Tuning a nanobody against a spider MAM domain

An aspartate on one strand of the target, a MAM domain-containing protein from Araneoidea, pairs its negative charge with arginines of the starting nanobody. Around it lie aromatic rings, other charged side chains and a loop bearing a proline.

Target sequence: MFNRPDSRALWKREYLSVGGRNGHAMVVRGNAANNHFARLQTPNLSTNDARMGCMRFQYFIDGRTPASLAIIKQGFVTEYIYTNAHKTMDHWETAEVNFKLLGDKAMFYFEADTKVQDYGDSMVAFADLTISTDSCENKHKYG

Starting nanobody: DVQLQASGGGSVQAGGSLRLSCVASQNILRFYMMGWYRQVPGSQRERVALIVNDDGVYAGSVEGRFTISRDNAKNSIYLQMNNLKPEDSAVYYCRAKDWDEYWGQGTQVTVSS

Predicted starting complex, target first:
């Protein structure tokens, strides 16, 4: 995964000990003299002729100012498959996102939109990302 | 070629109310996020409110006093500003975002003591 050149802030891999989780995450912080958004791109992923996919991740949104997380699927059309701006209230939350697949490849963007610093910090983070070729309901395994 | 027109600014006394409007030239359902920002001379533009999935999220300094809303039929978002304070005086800008970001021109809000 890599930050796009048109990003005004950067996703960085950091070790975090917040919200009851200890581990590495991808993080954007809004208290630097950075721009309003960061955009991280996956490589092209093989769909293996699947018609449905599931994206699962943990996320953390916190700070004194509003911030957002969006996930964009790039295919024949550009589609926002996930958007959220609510604070996670000092814990990590899990998201499961169903999406349709067309063609033999899929590409995704992770976009954080954070405030440029005047009155507070904001942080957007995600971790434990999995992308699979079945709906989220069918990917839930007992265990 | 997205254009945003912000309006509704003006002068009010402290404790008063104003409603800002932002009209888009495109169907606002294309944007995953819209919001209001404000700027006083010499400072960076401050994020005041966002609307994502019809949910409003606010800066702490305006929470409980300001309400962001969306009217899809009018391609508009609004900022209802109640119990205005002198520190709310600023130029207010609307913003819309899809892959790109789009800004309206500002509308001046002046709150006198």
């Amino acid at each position: 995964m890599f930050n796009r050149p048109d990003s005004r802030a950067l996703w960085k891999r950091e070790y975090l000990s917040v919200g009851g989780r200890n581990g590495h995450a991808m993080v954007v912080r809004g208290n630097a003299a950075n721009n309003h958004f960061a955009r991280l791109q996956t490589p092209n992923l093989s769909t293996n002729d699947a018609r449905m996919g599931c994206m699962r991740f943990q996320y953390f949104i916190d700070g004194r100012t509003p911030a957002s997380l969006a996930i964009i699927k790039q295919g024949f059309v550009t589609e926002y498959i996930y958007t959220n701006a609510h604070k996670t209230m000092d814990h990590w939350e899990t998201a499961e996102v169903n999406f349709k697949l067309l063609g033999d490849k899929a590409m995704f963007y992770f976009e954080a939109d954070t405030k440029v610093q005047d009155y507070g910090d904001s942080m957007v983070a995600f971790a434990d990302l999995t992308i699979s070729t079945d709906s989220c309901e069918n990917k839930h395994k007992y265990g | 070629d997205v254009q945003l027109q912000a309006s509704g600014g003006g002068s009010v006394q402290a404790g008063g109310s104003l409603r800002l409007s932002c009209v888009a030239s495109q169907n606002i359902l294309r944007f995953y996020m819209m919001g209001w920002y404000r700027q006083v001379p010499g400072s960076q533009r401050e994020r005041v409110a966002l609307i994502v999935n019809d949910d409003g999220v606010y800066a702490g300094s305006v929470e409980g006093r300001f309400t962001i809303s969306r009217d899809n039929a009018k391609n508009s978002i609004y900022l209802q500003m109640n119990n205005l304070k002198p520190e709310d005086s600023a130029v207010y800008y609307c913003r819309a975002k899809d892959w790109d970001e789009y800004w309206g021109q500002g509308t001046q809000v002046t709150v006198s003591s």

Every structure and every verdict on binding here comes from computation, not measurement. Residues are numbered sequentially along each chain, without an antibody scheme. Mutations are always in the nanobody, and each variant builds on the running best.

What happens when Asp55Ser and Trp99Tyr come together? In CDR2, Asp55 touches and hydrogen-bonds to target His86. In CDR3, Trp99 lies against target Arg4, Arg39, Ile72 and Tyr109, while its backbone hydrogen-bonds to Arg39 and Tyr80.

Prediction: This variant is a far poorer predicted binder than the start. It has no reliable modelled placement, and the two mutations' effects cannot be separated.

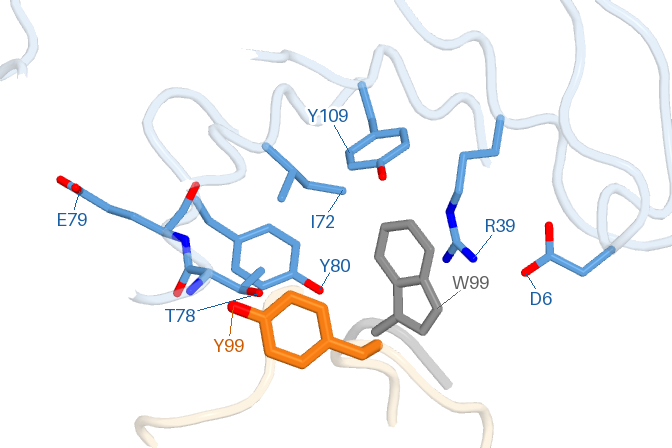
Trp99Tyr overlaid on the earlier pose, with the old side chain gray, the new one orange, and target residues including Arg39, Ile72 and Tyr109 blue. Only one of the repeated predictions is pictured each time, with dashes for its possible hydrogen bonds; the discussion ignores those that don't recur across predictions.

What about Trp99Phe alone, which changes the ring lying among those same target residues?

Prediction: The result is a poorer predicted binder. Phenylalanine keeps the other contacts but loses target Ile72, suggesting that the smaller ring cannot span the patch.

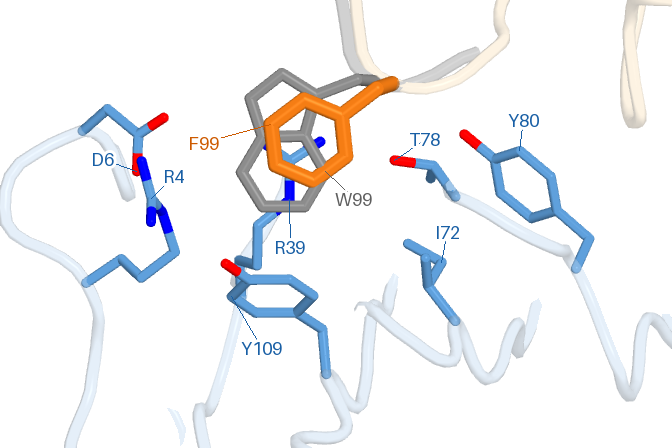
Trp99Phe among target Arg4, Arg39, Ile72 and Tyr109.

How does Tyr32His fare in CDR1? The tyrosine rests against target Ala70, Tyr80 and Thr83 and hydrogen-bonds to Glu111.

Prediction: It is a better predicted binder and becomes the running best. His32 stays against target Tyr80 and hydrogen-bonds to Thr83. Nearby, binder Lys97 gains a hydrogen bond to Tyr80, while binder Asn53 loses its bond to the Thr83 backbone. The compact polar ring may allow a more comfortable bonding arrangement.

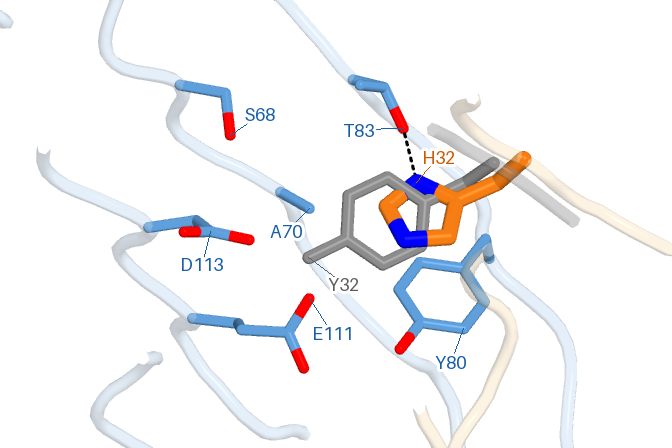
Tyr32His beside target Ala70, Tyr80, Thr83 and Glu111.

What does Ala59Lys do in CDR2, where the alanine only grazes target Arg64, Thr65 and Pro66?

Prediction: Lysine gives a better predicted binder and joins His32 in the running best. It skims the same residues, so the contacts do not explain the gain.

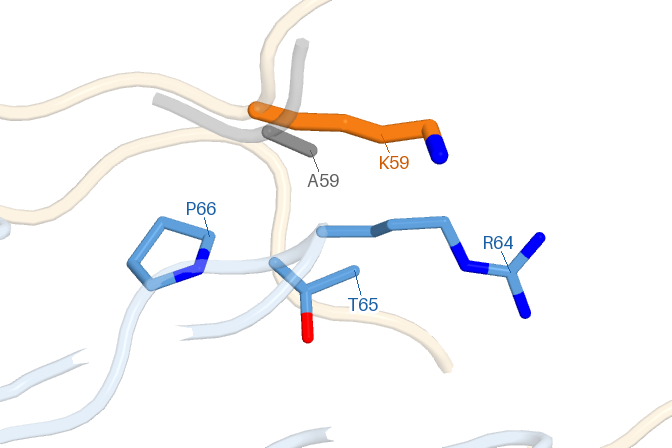
Ala59Lys near target Arg64, Thr65 and Pro66.

What if Asp55Ser accompanies Lys59Phe? Asp55 now leans on target His86, and Lys59 sits at the fringe of the target's Pro66 loop.

Prediction: The pair makes a much poorer predicted binder, with no dependable pose. Both variants carrying Ser55 fare badly, but neither isolates it.

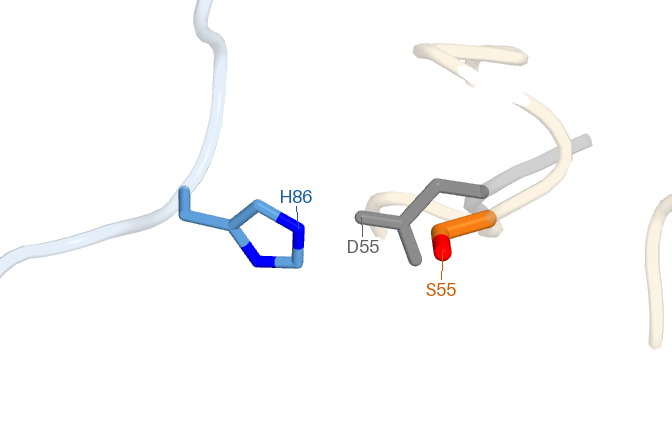
Asp55Ser overlaid on the earlier pose beside target His86.

How does Trp99Tyr behave by itself? In the running best, the tryptophan covers target Arg4, Arg39, Ile72, Thr78 and Tyr109.

Prediction: This is a far poorer predicted binder. The backbone hydrogen bond to target Arg39 survives, but contact with Arg4 and Thr78 disappears. As with phenylalanine, a single ring probably offers too little surface.

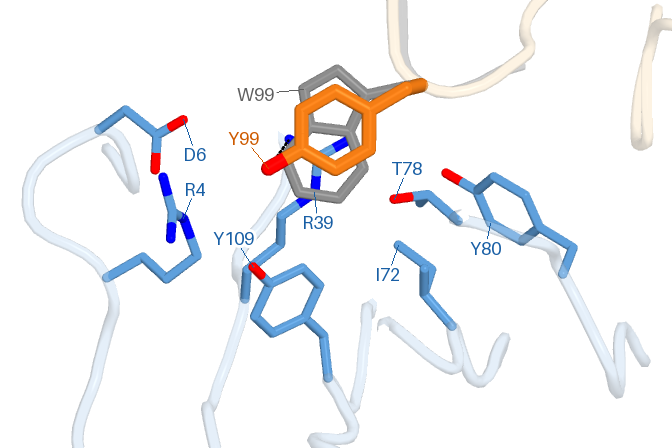
Trp99Tyr among target Arg4, Arg39, Ile72, Thr78 and Tyr109.

What follows from Leu50Ile with Arg95Leu? Leu50 in CDR2 touches target Pro66, and Arg95 in CDR3 forms a salt bridge with target Asp113.

Prediction: A poorer predicted binder results. Ile50 still reaches Pro66, but the salt bridge is gone, and binder Met33 loses target Ser68 and Asp113. Removing the charge pair is a plausible cause, though isoleucine may contribute.

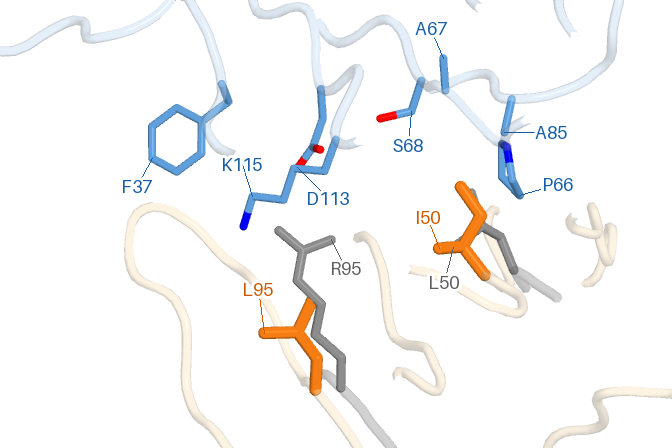
Leu50Ile and Arg95Leu with target Phe37, Pro66 and Asp113.

How do Trp99Phe and Glu101Asp work together in CDR3? Trp99 covers the patch around target Arg39, while Glu101 rests against target Lys115 in a salt bridge.

Prediction: They yield a far poorer predicted binder that cannot be placed with confidence. Phe99 is unfavorable alone in the starting design, and aspartate's shorter reach may add to the cost.

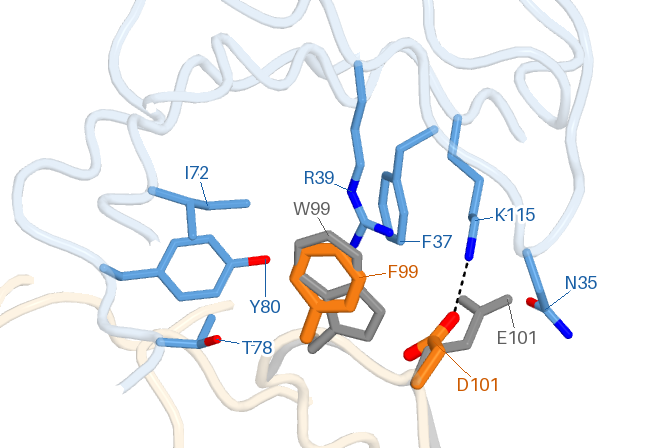
Trp99Phe and Glu101Asp with target Arg39, Ile72 and Lys115.

And Val57Ile with Trp99Tyr? Val57 in CDR2 contacts target Pro66, Ala85 and His86, and Trp99 occupies its patch by target Arg39.

Prediction: Here too the variant is a much poorer predicted binder, without a trustworthy pose. Tyr99 alone causes a large drop, so little can be learned about Ile57.

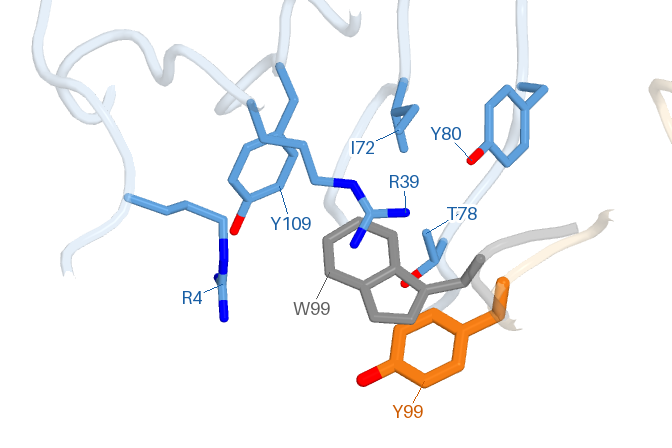
Trp99Tyr overlaid on the earlier pose near target Arg4, Arg39 and Tyr109.

What comes of Val57Ser plus Tyr58Trp? Val57 sits against target Pro66, Ala85 and His86, whereas its neighbor Tyr58 scarcely reaches Pro66.

Prediction: The combination is a far poorer predicted binder, and its placement is uncertain. Lost nonpolar contact at 57, extra bulk at 58, or both could be responsible.

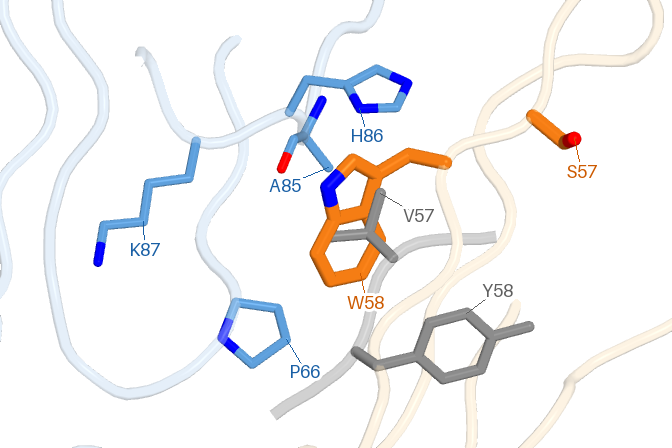
Val57Ser and Tyr58Trp overlaid on the earlier pose by target Pro66, Ala85 and His86.

What about Tyr58Phe, which removes the hydroxyl from the residue brushing target Pro66?

Prediction: Even this makes a far poorer predicted binder. Phe58 has no consistent target contact, and binder Arg47 loses its salt bridge and hydrogen bond to target Asp113. The hydroxyl may help indirectly, by supporting the nanobody's local shape.

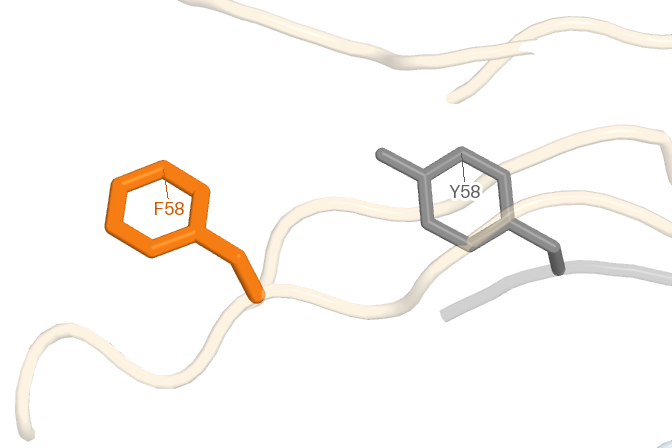
Tyr58Phe with the old binder overlaid on the new pose and no target residue close enough to draw.

How does Tyr58Arg fare, putting a flexible, charged side chain at that glancing contact with target Pro66?

Prediction: Arginine gives a much poorer predicted binder with no convincing pose. Taken with Phe58, this hints that the position prefers a ring that also carries a polar group.

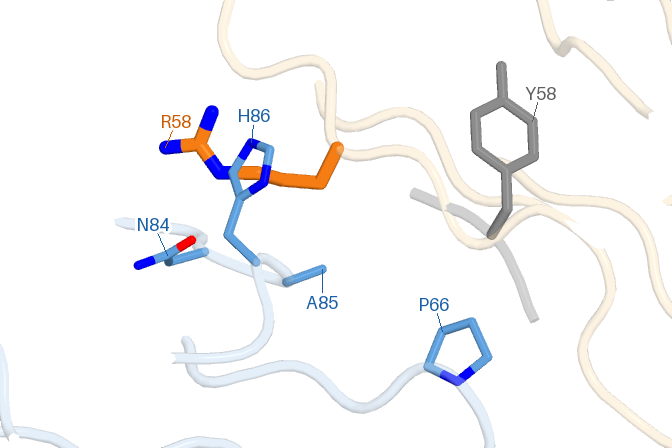
Tyr58Arg overlaid on the earlier pose near target Pro66, Asn84, Ala85 and His86.

What does Lys59Arg do where lysine lightly touches target Arg64, Thr65 and Pro66?

Prediction: It is a comparable predicted binder, and the running best keeps Lys59. Arginine adds only a faint contact with target Asp118, so either long, positive side chain seems acceptable.

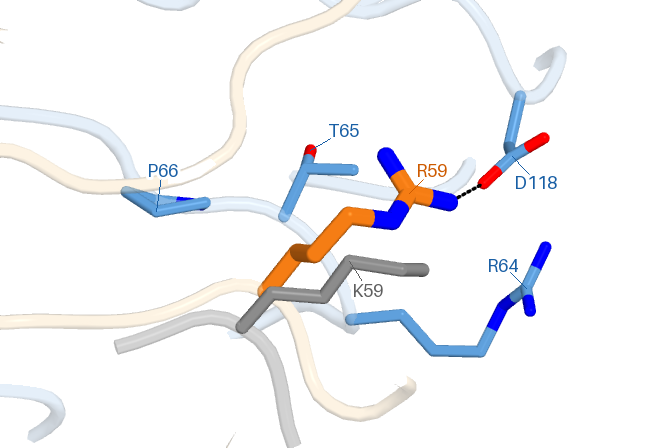
Lys59Arg near target Arg64, Thr65, Pro66 and Asp118.

What if Leu50Ser replaces the leucine against target Pro66 with a small polar residue?

Prediction: The variant is a far poorer predicted binder. Ser50 makes no lasting target contact, the nanobody shifts, and its Arg47 loses the hydrogen bond to the Pro66 backbone. Leucine's nonpolar bulk probably helps seat this region.

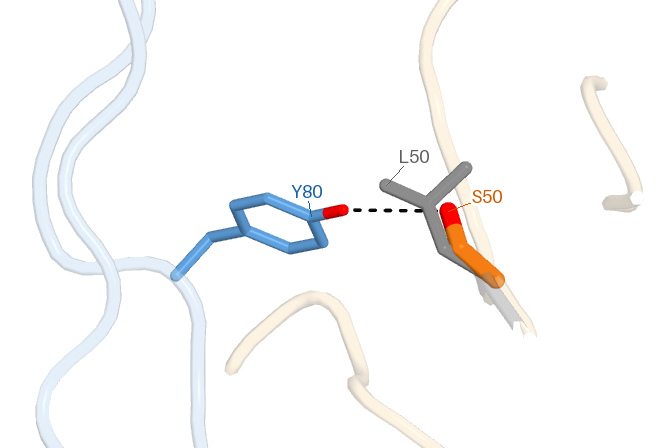
Leu50Ser with the old binder overlaid on the new pose, alongside target Tyr80.

And Leu50Phe, which brings a larger side chain to the same target proline?

Prediction: This also produces a far poorer predicted binder. Phe50 touches target Pro66 and Ala85, but binder Arg47 again loses its bond to Pro66, and binder Val57 loses target His86. The ring may gain its contact by displacing its neighbors.

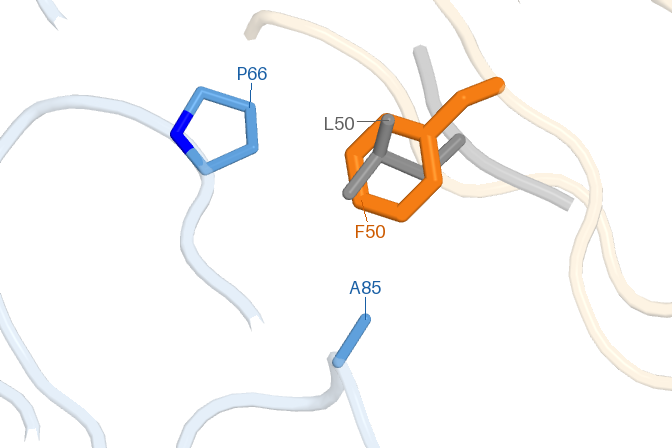
Leu50Phe beside target Pro66 and Ala85.

What is the effect of Lys97Tyr in CDR3? The lysine lies against target Phe37, hydrogen-bonds to Tyr80 and forms a salt bridge with Glu111, close to the likewise positive Arg39.

Prediction: Tyrosine leaves a much poorer predicted binder that lacks a reliable pose. Pairing with target Glu111 probably outweighs any repulsion from Arg39, and the ring may also fit badly.

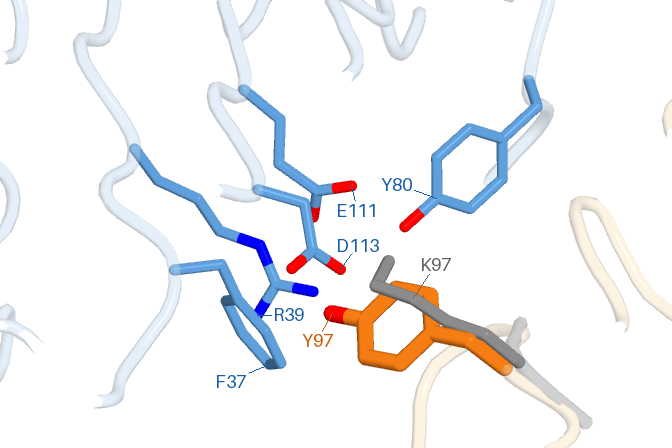
Lys97Tyr overlaid on the earlier pose among target Phe37, Arg39, Tyr80 and Glu111.

What happens with Val57Tyr and Tyr58His together? Val57 meets target Pro66, Ala85 and His86, while Tyr58 just skims Pro66.

Prediction: This pair is a better predicted binder and becomes the running best. Tyr57 keeps valine's partners, His58 grazes target Arg64 and Pro66, and binder Gly60 gains a backbone-to-backbone hydrogen bond with Arg64. Tyrosine may cover the patch more fully while histidine preserves a polar ring, but neither can be credited alone.

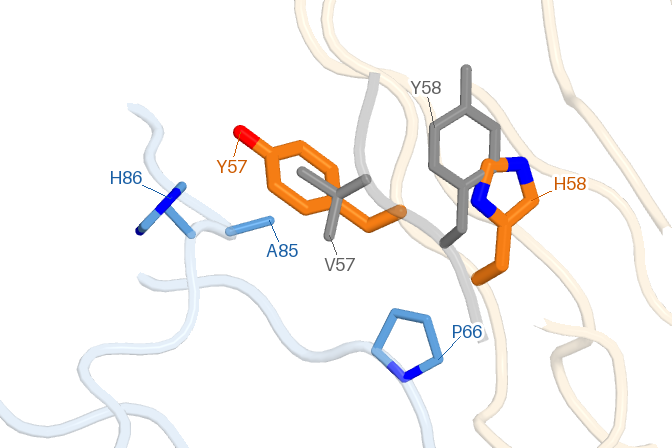
Val57Tyr and Tyr58His by target Pro66, Ala85 and His86.

The overall best carries Tyr32His, Val57Tyr, Tyr58His and Ala59Lys. It is a far better predicted binder than the start, with a confidently modelled interface.

Final nanobody: DVQLQASGGGSVQAGGSLRLSCVASQNILRFHMMGWYRQVPGSQRERVALIVNDDGYHKGSVEGRFTISRDNAKNSIYLQMNNLKPEDSAVYYCRAKDWDEYWGQGTQVTVSS

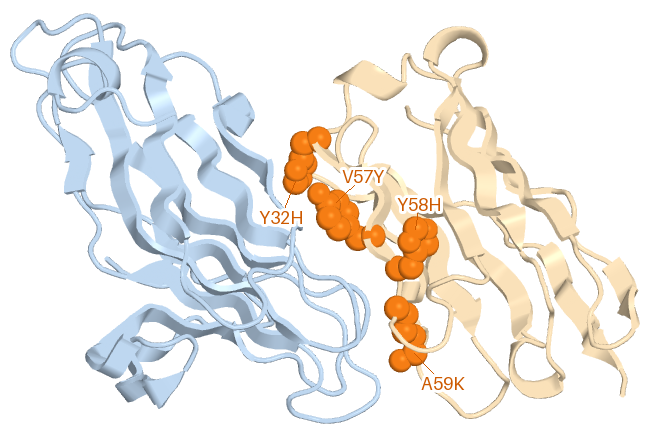
The final complex, with the target pale blue, the nanobody pale orange and the mutated side chains as orange spheres.

For this target, the predictions favor a broad aromatic surface backed by well-placed positive charges. Binder Trp99 spans the patch around target Arg39 and Ile72, binder Lys97 pairs with target Glu111, and binder Arg47 and Arg95 pair with target Asp113. A medium-sized nonpolar side chain, leucine at binder position 50, suits target Pro66, while histidine at 32 suits target Tyr80 and Thr83. Toward the edge, the predictions favor binder Tyr57 and His58 as a pair, with lysine or arginine at 59.

They disfavor smaller rings at 99, serine or phenylalanine at 50, tyrosine at 97 and, less certainly, losing the charge at 95. They also warn against phenylalanine or arginine at 58, a position that matters despite hardly meeting the target.